# A nanobody at the surface of a HigB toxin

The target is a HigB family toxin from a type II toxin-antitoxin system of Duganella: MRLVSLKVLKDFCSRRPDASGSVRQWAQRIDSITPGNFSELRSFFGSVDHISPFTVFNLGGNKFRLIATVHYASGAVFIRWMLTHAEYDKWTRRYLQGKIKK

The starting binder is a nanobody of 126 residues: QVQLQESGGGLVMTGGSLRLSCAVSGRTYNIGAAAWFRQAPGKEREFVSGMDLKSGTTYSADSVKDRFTISRDKTKNTVYLQMNSLKPEDTAVYYCAAGLFWLDDYYNSEDLYLYWGQGTQVTVSS

Backbone model:
Amino acid sequence: MRLVSLKVLKDFCSRRPDASGSVRQWAQRIDSITPGNFSELRSFFGSVDHISPFTVFNLGGNKFRLIATVHYASGAVFIRWMLTHAEYDKWTRRYLQGKIKK
Amino acid sequence: QVQLQESGGGLVMTGGSLRLSCAVSGRTYNIGAAAWFRQAPGKEREFVSGMDLKSGTTYSADSVKDRFTISRDKTKNTVYLQMNSLKPEDTAVYYCAAGLFWLDDYYNSEDLYLYWGQGTQVTVSS
Repeated sequence: MRLVSLKVLKDFCSRRPDASGSVRQWAQRIDSITPGNFSELRSFFGSVDHISPFTVFNLGGNKFRLIATVHYASGAVFIRWMLTHAEYDKWTRRYLQGKIKK
Repeated sequence: QVQLQESGGGLVMTGGSLRLSCAVSGRTYNIGAAAWFRQAPGKEREFVSGMDLKSGTTYSADSVKDRFTISRDKTKNTVYLQMNSLKPEDTAVYYCAAGLFWLDDYYNSEDLYLYWGQGTQVTVSS
């Protein structure tokens, strides 16, 4: 699938260089697949969640969360956030409060 | 996908020069970093020189920074390594690598680079 908004990953890896290997592995997997829906996408990853309209990937075991909108028809992944576990906890609270722009 | 193909390796005498080329093809719009690595017999693969493809900024390992220059031709999607004043210790397989983006504090790590060429042999004889 095509990756959009790589700046999100670049900015995160600049402050957390230890994420760079996990980002590379995730990107290699995404680059090599063309899933038609979430069920197919999930079959390529050990842990992936759908929190409408977002898809949440677990990277580096449980260390990082990559939050994207996945456009299956166009084959594109729009990277929205790259977060640590603690940042994801805050993001989740904001999501439940309706404070996350969809 | 992105494919990398190195060329220009060979045998050269000490003090000589050689220019390596790396042809980049495929989905190149996702490539923001390029680098050359090398691996000598019995050693780990090491960073040689790299470029931030967005800014054009370059970095080279201290052991080669006075002698080797990375460059590119955007119109040909090709990255070069100009190697001057070659020494026997420069003997290695040279690899071209490409990554999604450049990191100022991490450019010399293999972890940054998603795509790799097959390598080209450089041999510097006395």

## The site

The site spans the target's N-terminal residues, Met1 to Val4, and helical surface from Leu6 to Ser14 and Ser20 to Ser32. The binder's CDR1 loop lies by the N-terminus and target Asp31, while CDR3 lies along the helices. Numbering is sequential along each chain and follows no antibody scheme.

All structures and binding effects here are predicted by computation, not measured in a laboratory. Each trial makes substitutions in the best design so far and is compared with it.

## CDR3 along the helices

Trial 1 combines Leu103→Met, Asp111→Asn and Leu114→Lys. Leu103 rests on target Cys13 and Ser14. Asp111 touches Gly21 and Leu114 covers Arg24 and Gln28, with backbone hydrogen bonds to Arg24 and Gln28 respectively. The variant is about level by the score and is not kept. Lys114 forms a salt bridge with target Asp31, but the binder shifts, and its Arg27 loses the equivalent bridge. Gains and losses may cancel.

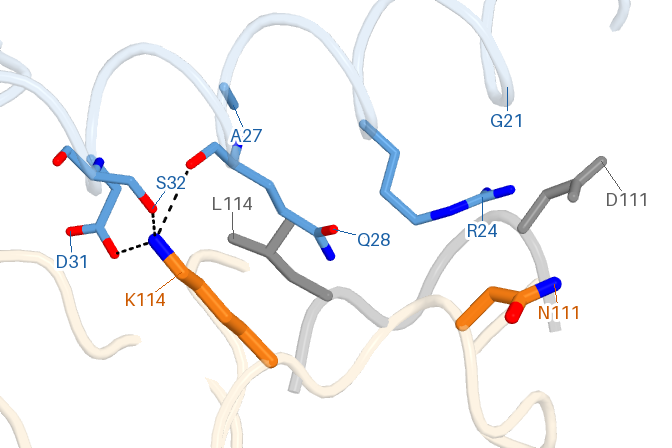
Leu114→Lys and Asp111→Asn near target Arg24, Gln28, Asp31 and Ser32, with old side chains gray, new ones orange and target residues blue. Each close-up shows one of several predicted models, with close polar atoms joined by dashes; some don't hold up in repeat predictions, and the text doesn't count them.

Trial 2 makes Leu114→Phe alone, replacing the branched side chain over target Arg24 and Gln28. The result is far inferior by the score, and no reliable binding arrangement emerges. A rigid ring may fit poorly against this helix.

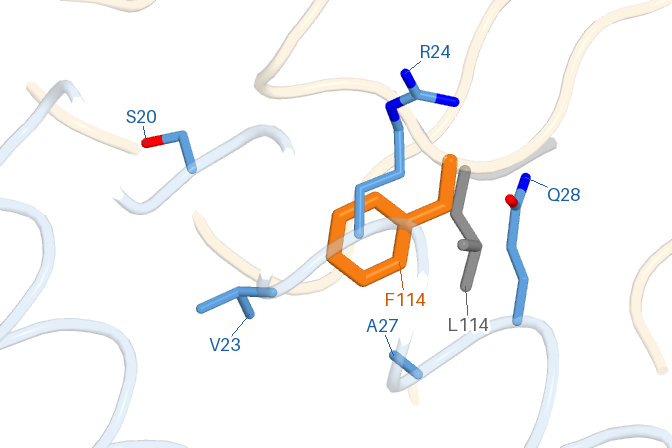
Leu114→Phe near target Arg24, Ala27 and Gln28.

Trial 3 brings together Phe101→Trp, Trp102→Gly and Asp111→Ala. Phe101 lies against target Leu9, Lys10 and Cys13, Trp102 grazes Lys10, and Asp111 meets Gly21 and Arg24. By the score, this design is far inferior. The complex cannot be modelled with confidence, and the cause cannot be assigned to any one substitution.

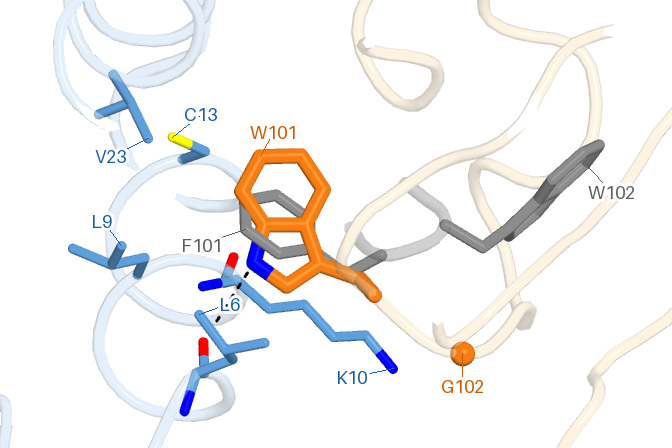
Phe101→Trp and Trp102→Gly near target Leu9, Lys10 and Cys13.

Trial 4, Phe101→Gly, removes the ring from target Leu9, Lys10 and Cys13. The score is essentially unchanged, and the starting design stays. Gly101 has no lasting contact, but the binder moves and CDR1 picks up target Met1. This new position may compensate for the missing ring.

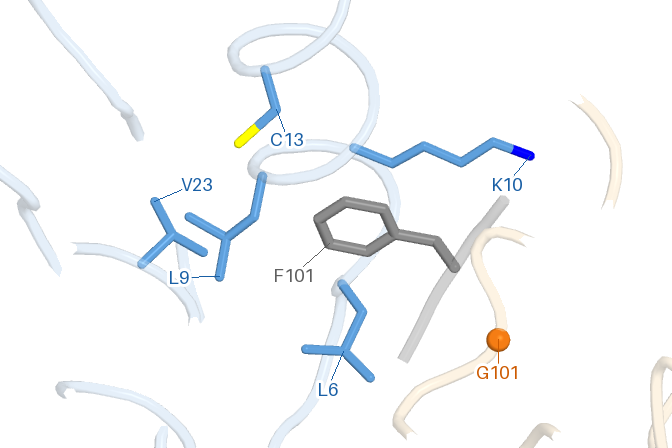
Phe101→Gly near target Leu9, Lys10 and Cys13.

## Around target Asp31 and Arg24

Trial 5 introduces Arg27→Asn, Glu110→Phe and Tyr115→Arg. Arg27 holds target Asp31 through a salt bridge and a hydrogen bond to its backbone, Tyr115 also hydrogen-bonds to Asp31, and Glu110 brushes Arg24. The combination is superior by the score and becomes the best design so far. Neither Asn27 nor Arg115 keeps a steady contact, and Phe110 only brushes Arg24. Elsewhere, binder Asn30 gains hydrogen bonds to the backbone of target Met1 and Leu3, and binder Gln1 meets Ser32. Better seating of CDR1 may explain the gain, though no single substitution can be credited.

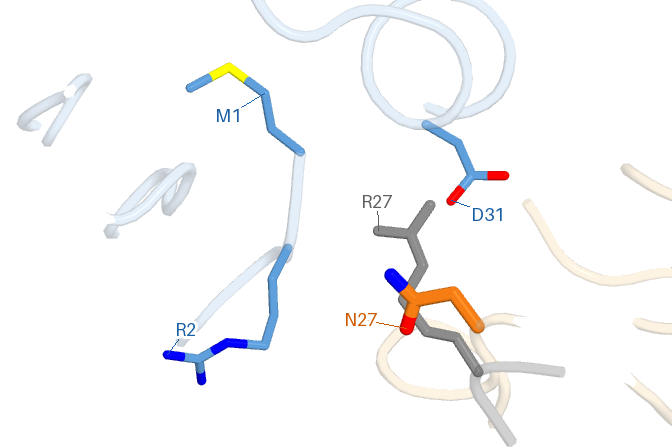
Arg27→Asn near target Met1, Arg2 and Asp31.

Trial 6 makes Tyr113→Met, at a residue that only skims target Arg24. This variant too is superior by the score, and it is carried forward. Met113 lightly touches Arg24 and Gln28. Binder Leu112 gains target Ser20, while Leu103 and Tyr106 give up some contacts. The flexible side chain may let CDR3 settle differently, but its own contacts explain little.

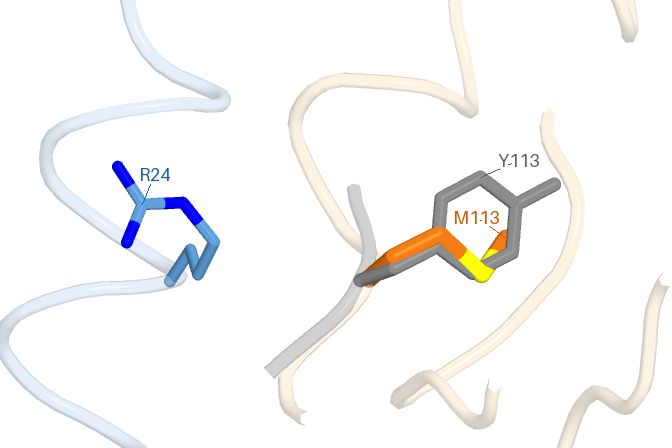
Tyr113→Met beside target Arg24.

In trial 7, Leu100→Tyr replaces a side chain seated on target Leu6 and Ala27. The design proves far inferior by the score. Tyr100 hydrogen-bonds to Asp31 and to the backbone of Ala27 and Gln28, but leaves Leu6. The site probably suits a compact nonpolar group better than a large ring with a polar tip.

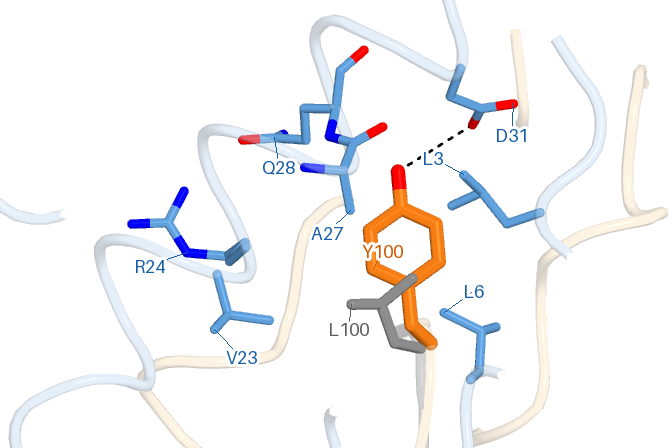
Leu100→Tyr near target Leu6, Ala27, Gln28 and Asp31.

## The target's N-terminus and the neighbouring helix

Trial 8 combines Tyr29→Gln, Asn30→Trp and Asp111→Thr. Tyr29 leans on target Arg2, Asn30 hydrogen-bonds to Asp31 and the backbone of Met1 and Leu3, and Asp111 meets Ser20 and Arg24. The set is far inferior by the score. Gln29 keeps Arg2 and Thr111 keeps the backbone bond to Arg24, but Trp30 retains only Asp31. Losing the N-terminal bonds is a plausible cause, although this trial does not isolate it.

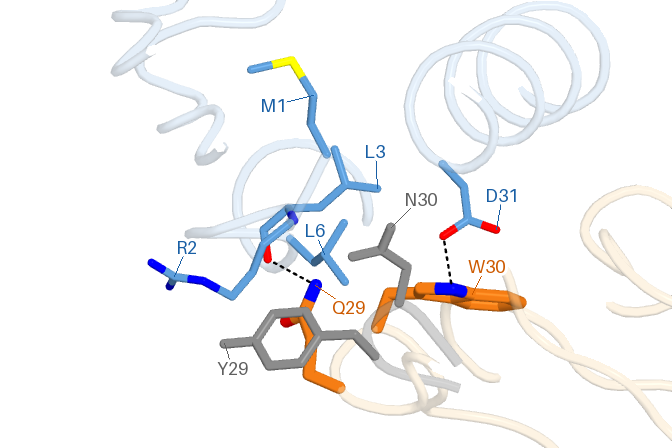
Asn30→Trp and Tyr29→Gln near target Met1, Arg2, Leu3 and Asp31.

Trial 9 makes Tyr29→Arg, exchanging the ring on target Arg2 for a long cation. The score hardly moves, so tyrosine stays. Arg29 keeps Arg2, adds Met1, and forms a salt bridge and a hydrogen bond with Asp31. The cost of shedding water, or of lying beside another arginine, may offset these additions.

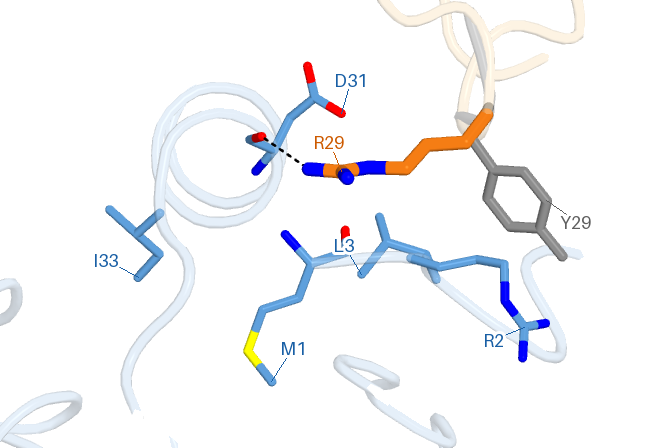
Tyr29→Arg near target Met1, Arg2 and Asp31.

Trial 10, Asn30→Glu, changes the amide that links target Met1, Leu3 and Asp31. By the score, the variant is far inferior. Glu30 merely grazes Leu6, and binder Tyr29 loses Arg2. The longer carboxylate cannot donate hydrogen bonds as the amide does, and target Asp31 probably repels it.

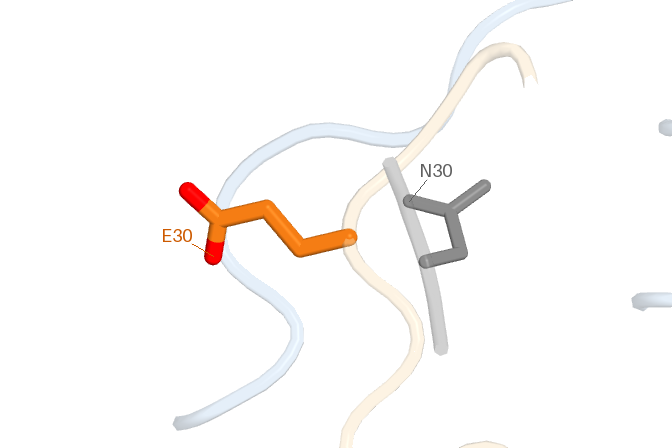
Asn30→Glu, with the old binder laid onto the new pose and no target residue drawn.

Trial 11 makes Leu114→Asn. The leucine now covers target Arg24, Ala27 and Gln28 and keeps its backbone bond to Gln28. The outcome is far inferior by the score. Asn114 touches only Gln28, the binder shifts, and its Phe101 comes away from target Leu9 and Lys10. A short amide seems to lack the hydrocarbon surface that leucine, or a lysine's stem, can lay on this helix.

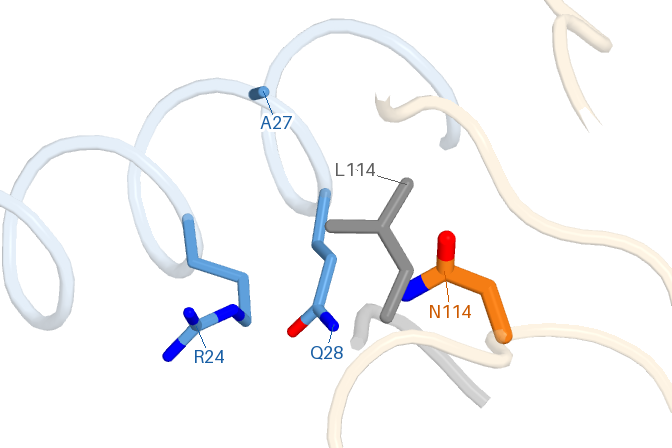
Leu114→Asn near target Arg24, Ala27 and Gln28.

Trial 12 joins Tyr29→Asp, Asp111→Gln and Met113→Ser. The old residues contact, in turn, target Arg2, then Ser20 and Arg24, then the edges of Arg24 and Gln28. This design is far inferior by the score and yields no dependable complex. With both loops altered, the cause remains open.

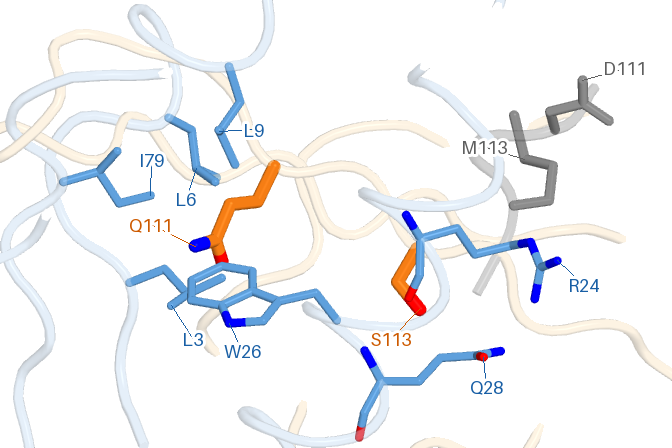
Asp111→Gln and Met113→Ser, with the variant laid onto the earlier design's pose, near target Arg24, Trp26 and Gln28.

Trial 13, Asn30→Gln, adds one methylene to the side chain bonded to target Met1, Leu3 and Asp31. The variant comes out far inferior by the score. Gln30 keeps the bonds to Met1 and Asp31 but loses the one to the Leu3 backbone, and binder Gln1 leaves target Ser32. Hydrogen bonds depend on distance and angle, so length appears to matter here as well as chemistry.

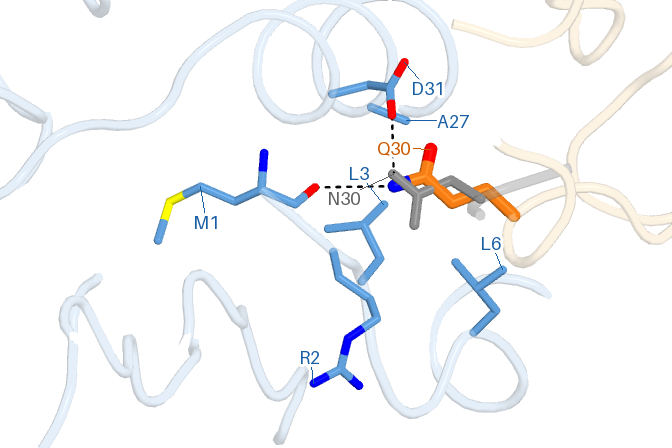
Asn30→Gln near target Met1, Leu3 and Asp31.

Trial 14 makes Tyr29→Ile, replacing the ring against target Arg2 with a branched aliphatic group. The two designs are about equal by the score, and tyrosine is retained. Ile29 still rests on Arg2, which suggests that this contact needs no aromatic ring.

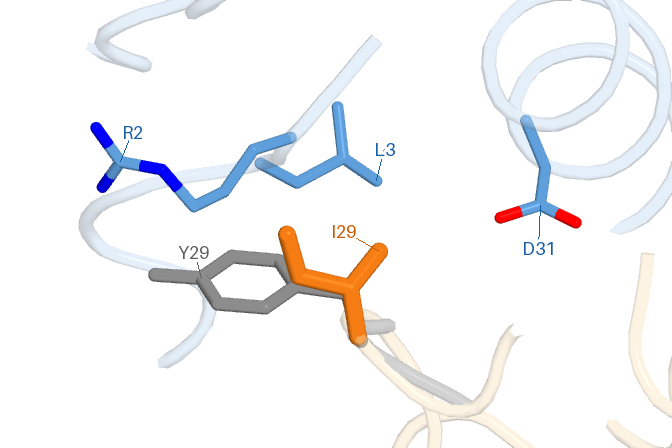
Tyr29→Ile near target Arg2, Leu3 and Asp31.

Trial 15, Tyr29→Phe, removes only the hydroxyl from the residue on target Arg2. The score shows no real difference, and the best design so far stands. Phe29 preserves the contact, so the hydroxyl seems to contribute little.

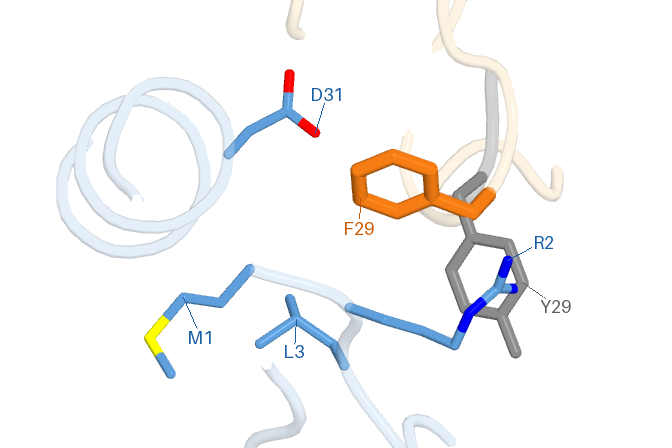
Tyr29→Phe near target Met1, Arg2 and Asp31.

## CDR3 between target Leu6 and Asp31

Trial 16 makes Phe101→Leu, where the ring lies on target Leu9 and Lys10. The result is far inferior by the score. Leu101 touches Leu6 instead, and a new salt bridge between binder Arg115 and target Asp31 does not rescue the design. Since glycine is tolerated in the starting design, lost bulk is an incomplete explanation. Leucine may favor a poorer seating, or this design may rely more on the ring.

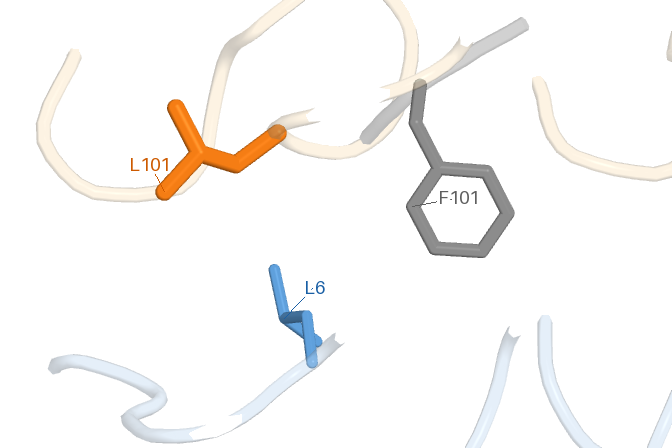
Phe101→Leu near target Leu6, with the old binder laid onto the new pose.

Trial 17 combines Leu100→Tyr, Asn108→Lys and Leu112→Val. Leu100 sits on target Leu6 and Ala27, Asn108 skims Pro17 and Ser20, and Leu112 covers Ser20 and Val23. By the score, the combination is far inferior. Lys108 finds no steady partner, Val112 loses Val23, and binder Leu114 loses Arg24. Tyr100 keeps Leu6 this time, so losing that contact cannot be the common cause in both tyrosine variants. Its bulk may instead disturb neighbouring packing.

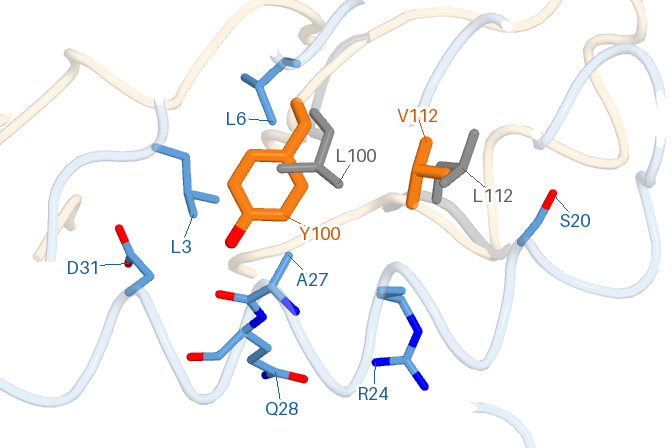
Leu100→Tyr and Leu112→Val near target Leu6, Ser20, Ala27 and Gln28.

Trial 18 makes Tyr29→Leu, Leu100→His and Phe101→Tyr. The old side chains rest on target Arg2, on Leu6 and Ala27, and on Leu9 and Lys10, respectively. The variant is far inferior by the score, and its placement on the target is uncertain. Position 29 tolerates similar substitutions, so suspicion falls on the added polar groups in CDR3, without proof against either.

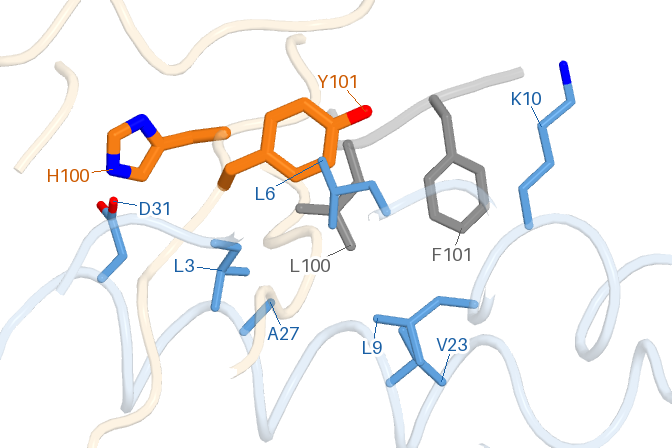
Phe101→Tyr and Leu100→His, with the variant laid onto the earlier design's pose, near target Leu6, Leu9, Lys10 and Ala27.

Trial 19, Arg115→Tyr, returns the starting residue to a position where arginine has no steady target contact. The design is superior by the score and is kept. Tyr115 again hydrogen-bonds to target Asp31, perhaps because its rigid ring holds the hydroxyl in place. This suggests that the gain in trial 5 comes from the other substitutions.

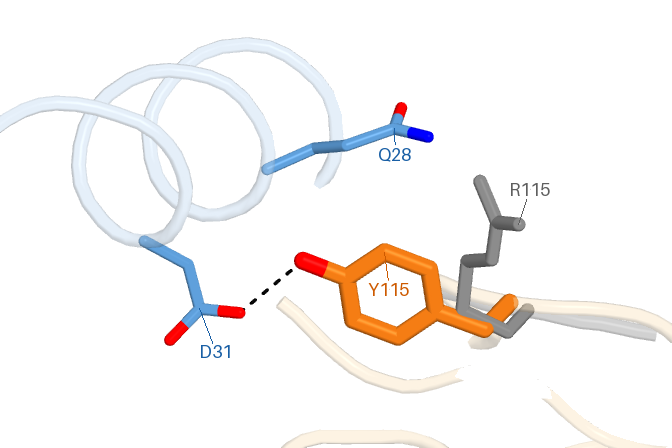
Arg115→Tyr near target Gln28 and Asp31.

## The whole interface

The best design overall is that of trial 19, which carries Arg27→Asn, Glu110→Phe and Tyr113→Met: QVQLQESGGGLVMTGGSLRLSCAVSGNTYNIGAAAWFRQAPGKEREFVSGMDLKSGTTYSADSVKDRFTISRDKTKNTVYLQMNSLKPEDTAVYYCAAGLFWLDDYYNSFDLMLYWGQGTQVTVSS

It is far superior to the starting design by the score, and its predicted interface is confident. None of the three new side chains is a main contact, so they probably act by positioning the loops.

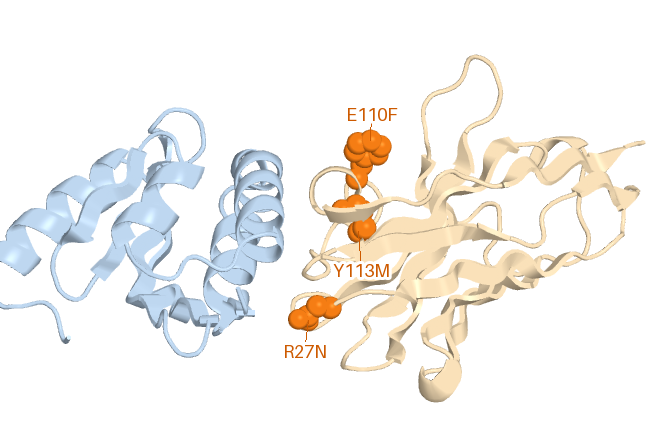
The whole final complex, with the target pale blue, the binder pale orange and side chains that differ from the start as orange spheres.

The predictions favor nonpolar CDR3 side chains of well-matched size on the target's helices: Leu100 on Leu6 and Ala27, Leu114 across Arg24, Ala27 and Gln28, and, less certainly, Phe101 on Leu9 and Lys10. Binder Asp111 and Leu114 add backbone hydrogen bonds, although the Asp111 side chain is never tested alone.

For polar contacts, they favor a short, neutral amide at binder position 30, bridging target Met1, Leu3 and Asp31, and tyrosine over arginine at position 115. Position 29 is permissive, accepting tyrosine, phenylalanine, isoleucine or arginine against target Arg2.

The predictions argue against lengthening or charging Asn30, placing tyrosine at 100 or leucine at 101, and putting phenylalanine or asparagine at 114. An extra salt bridge to target Asp31 is not in itself expected to strengthen binding.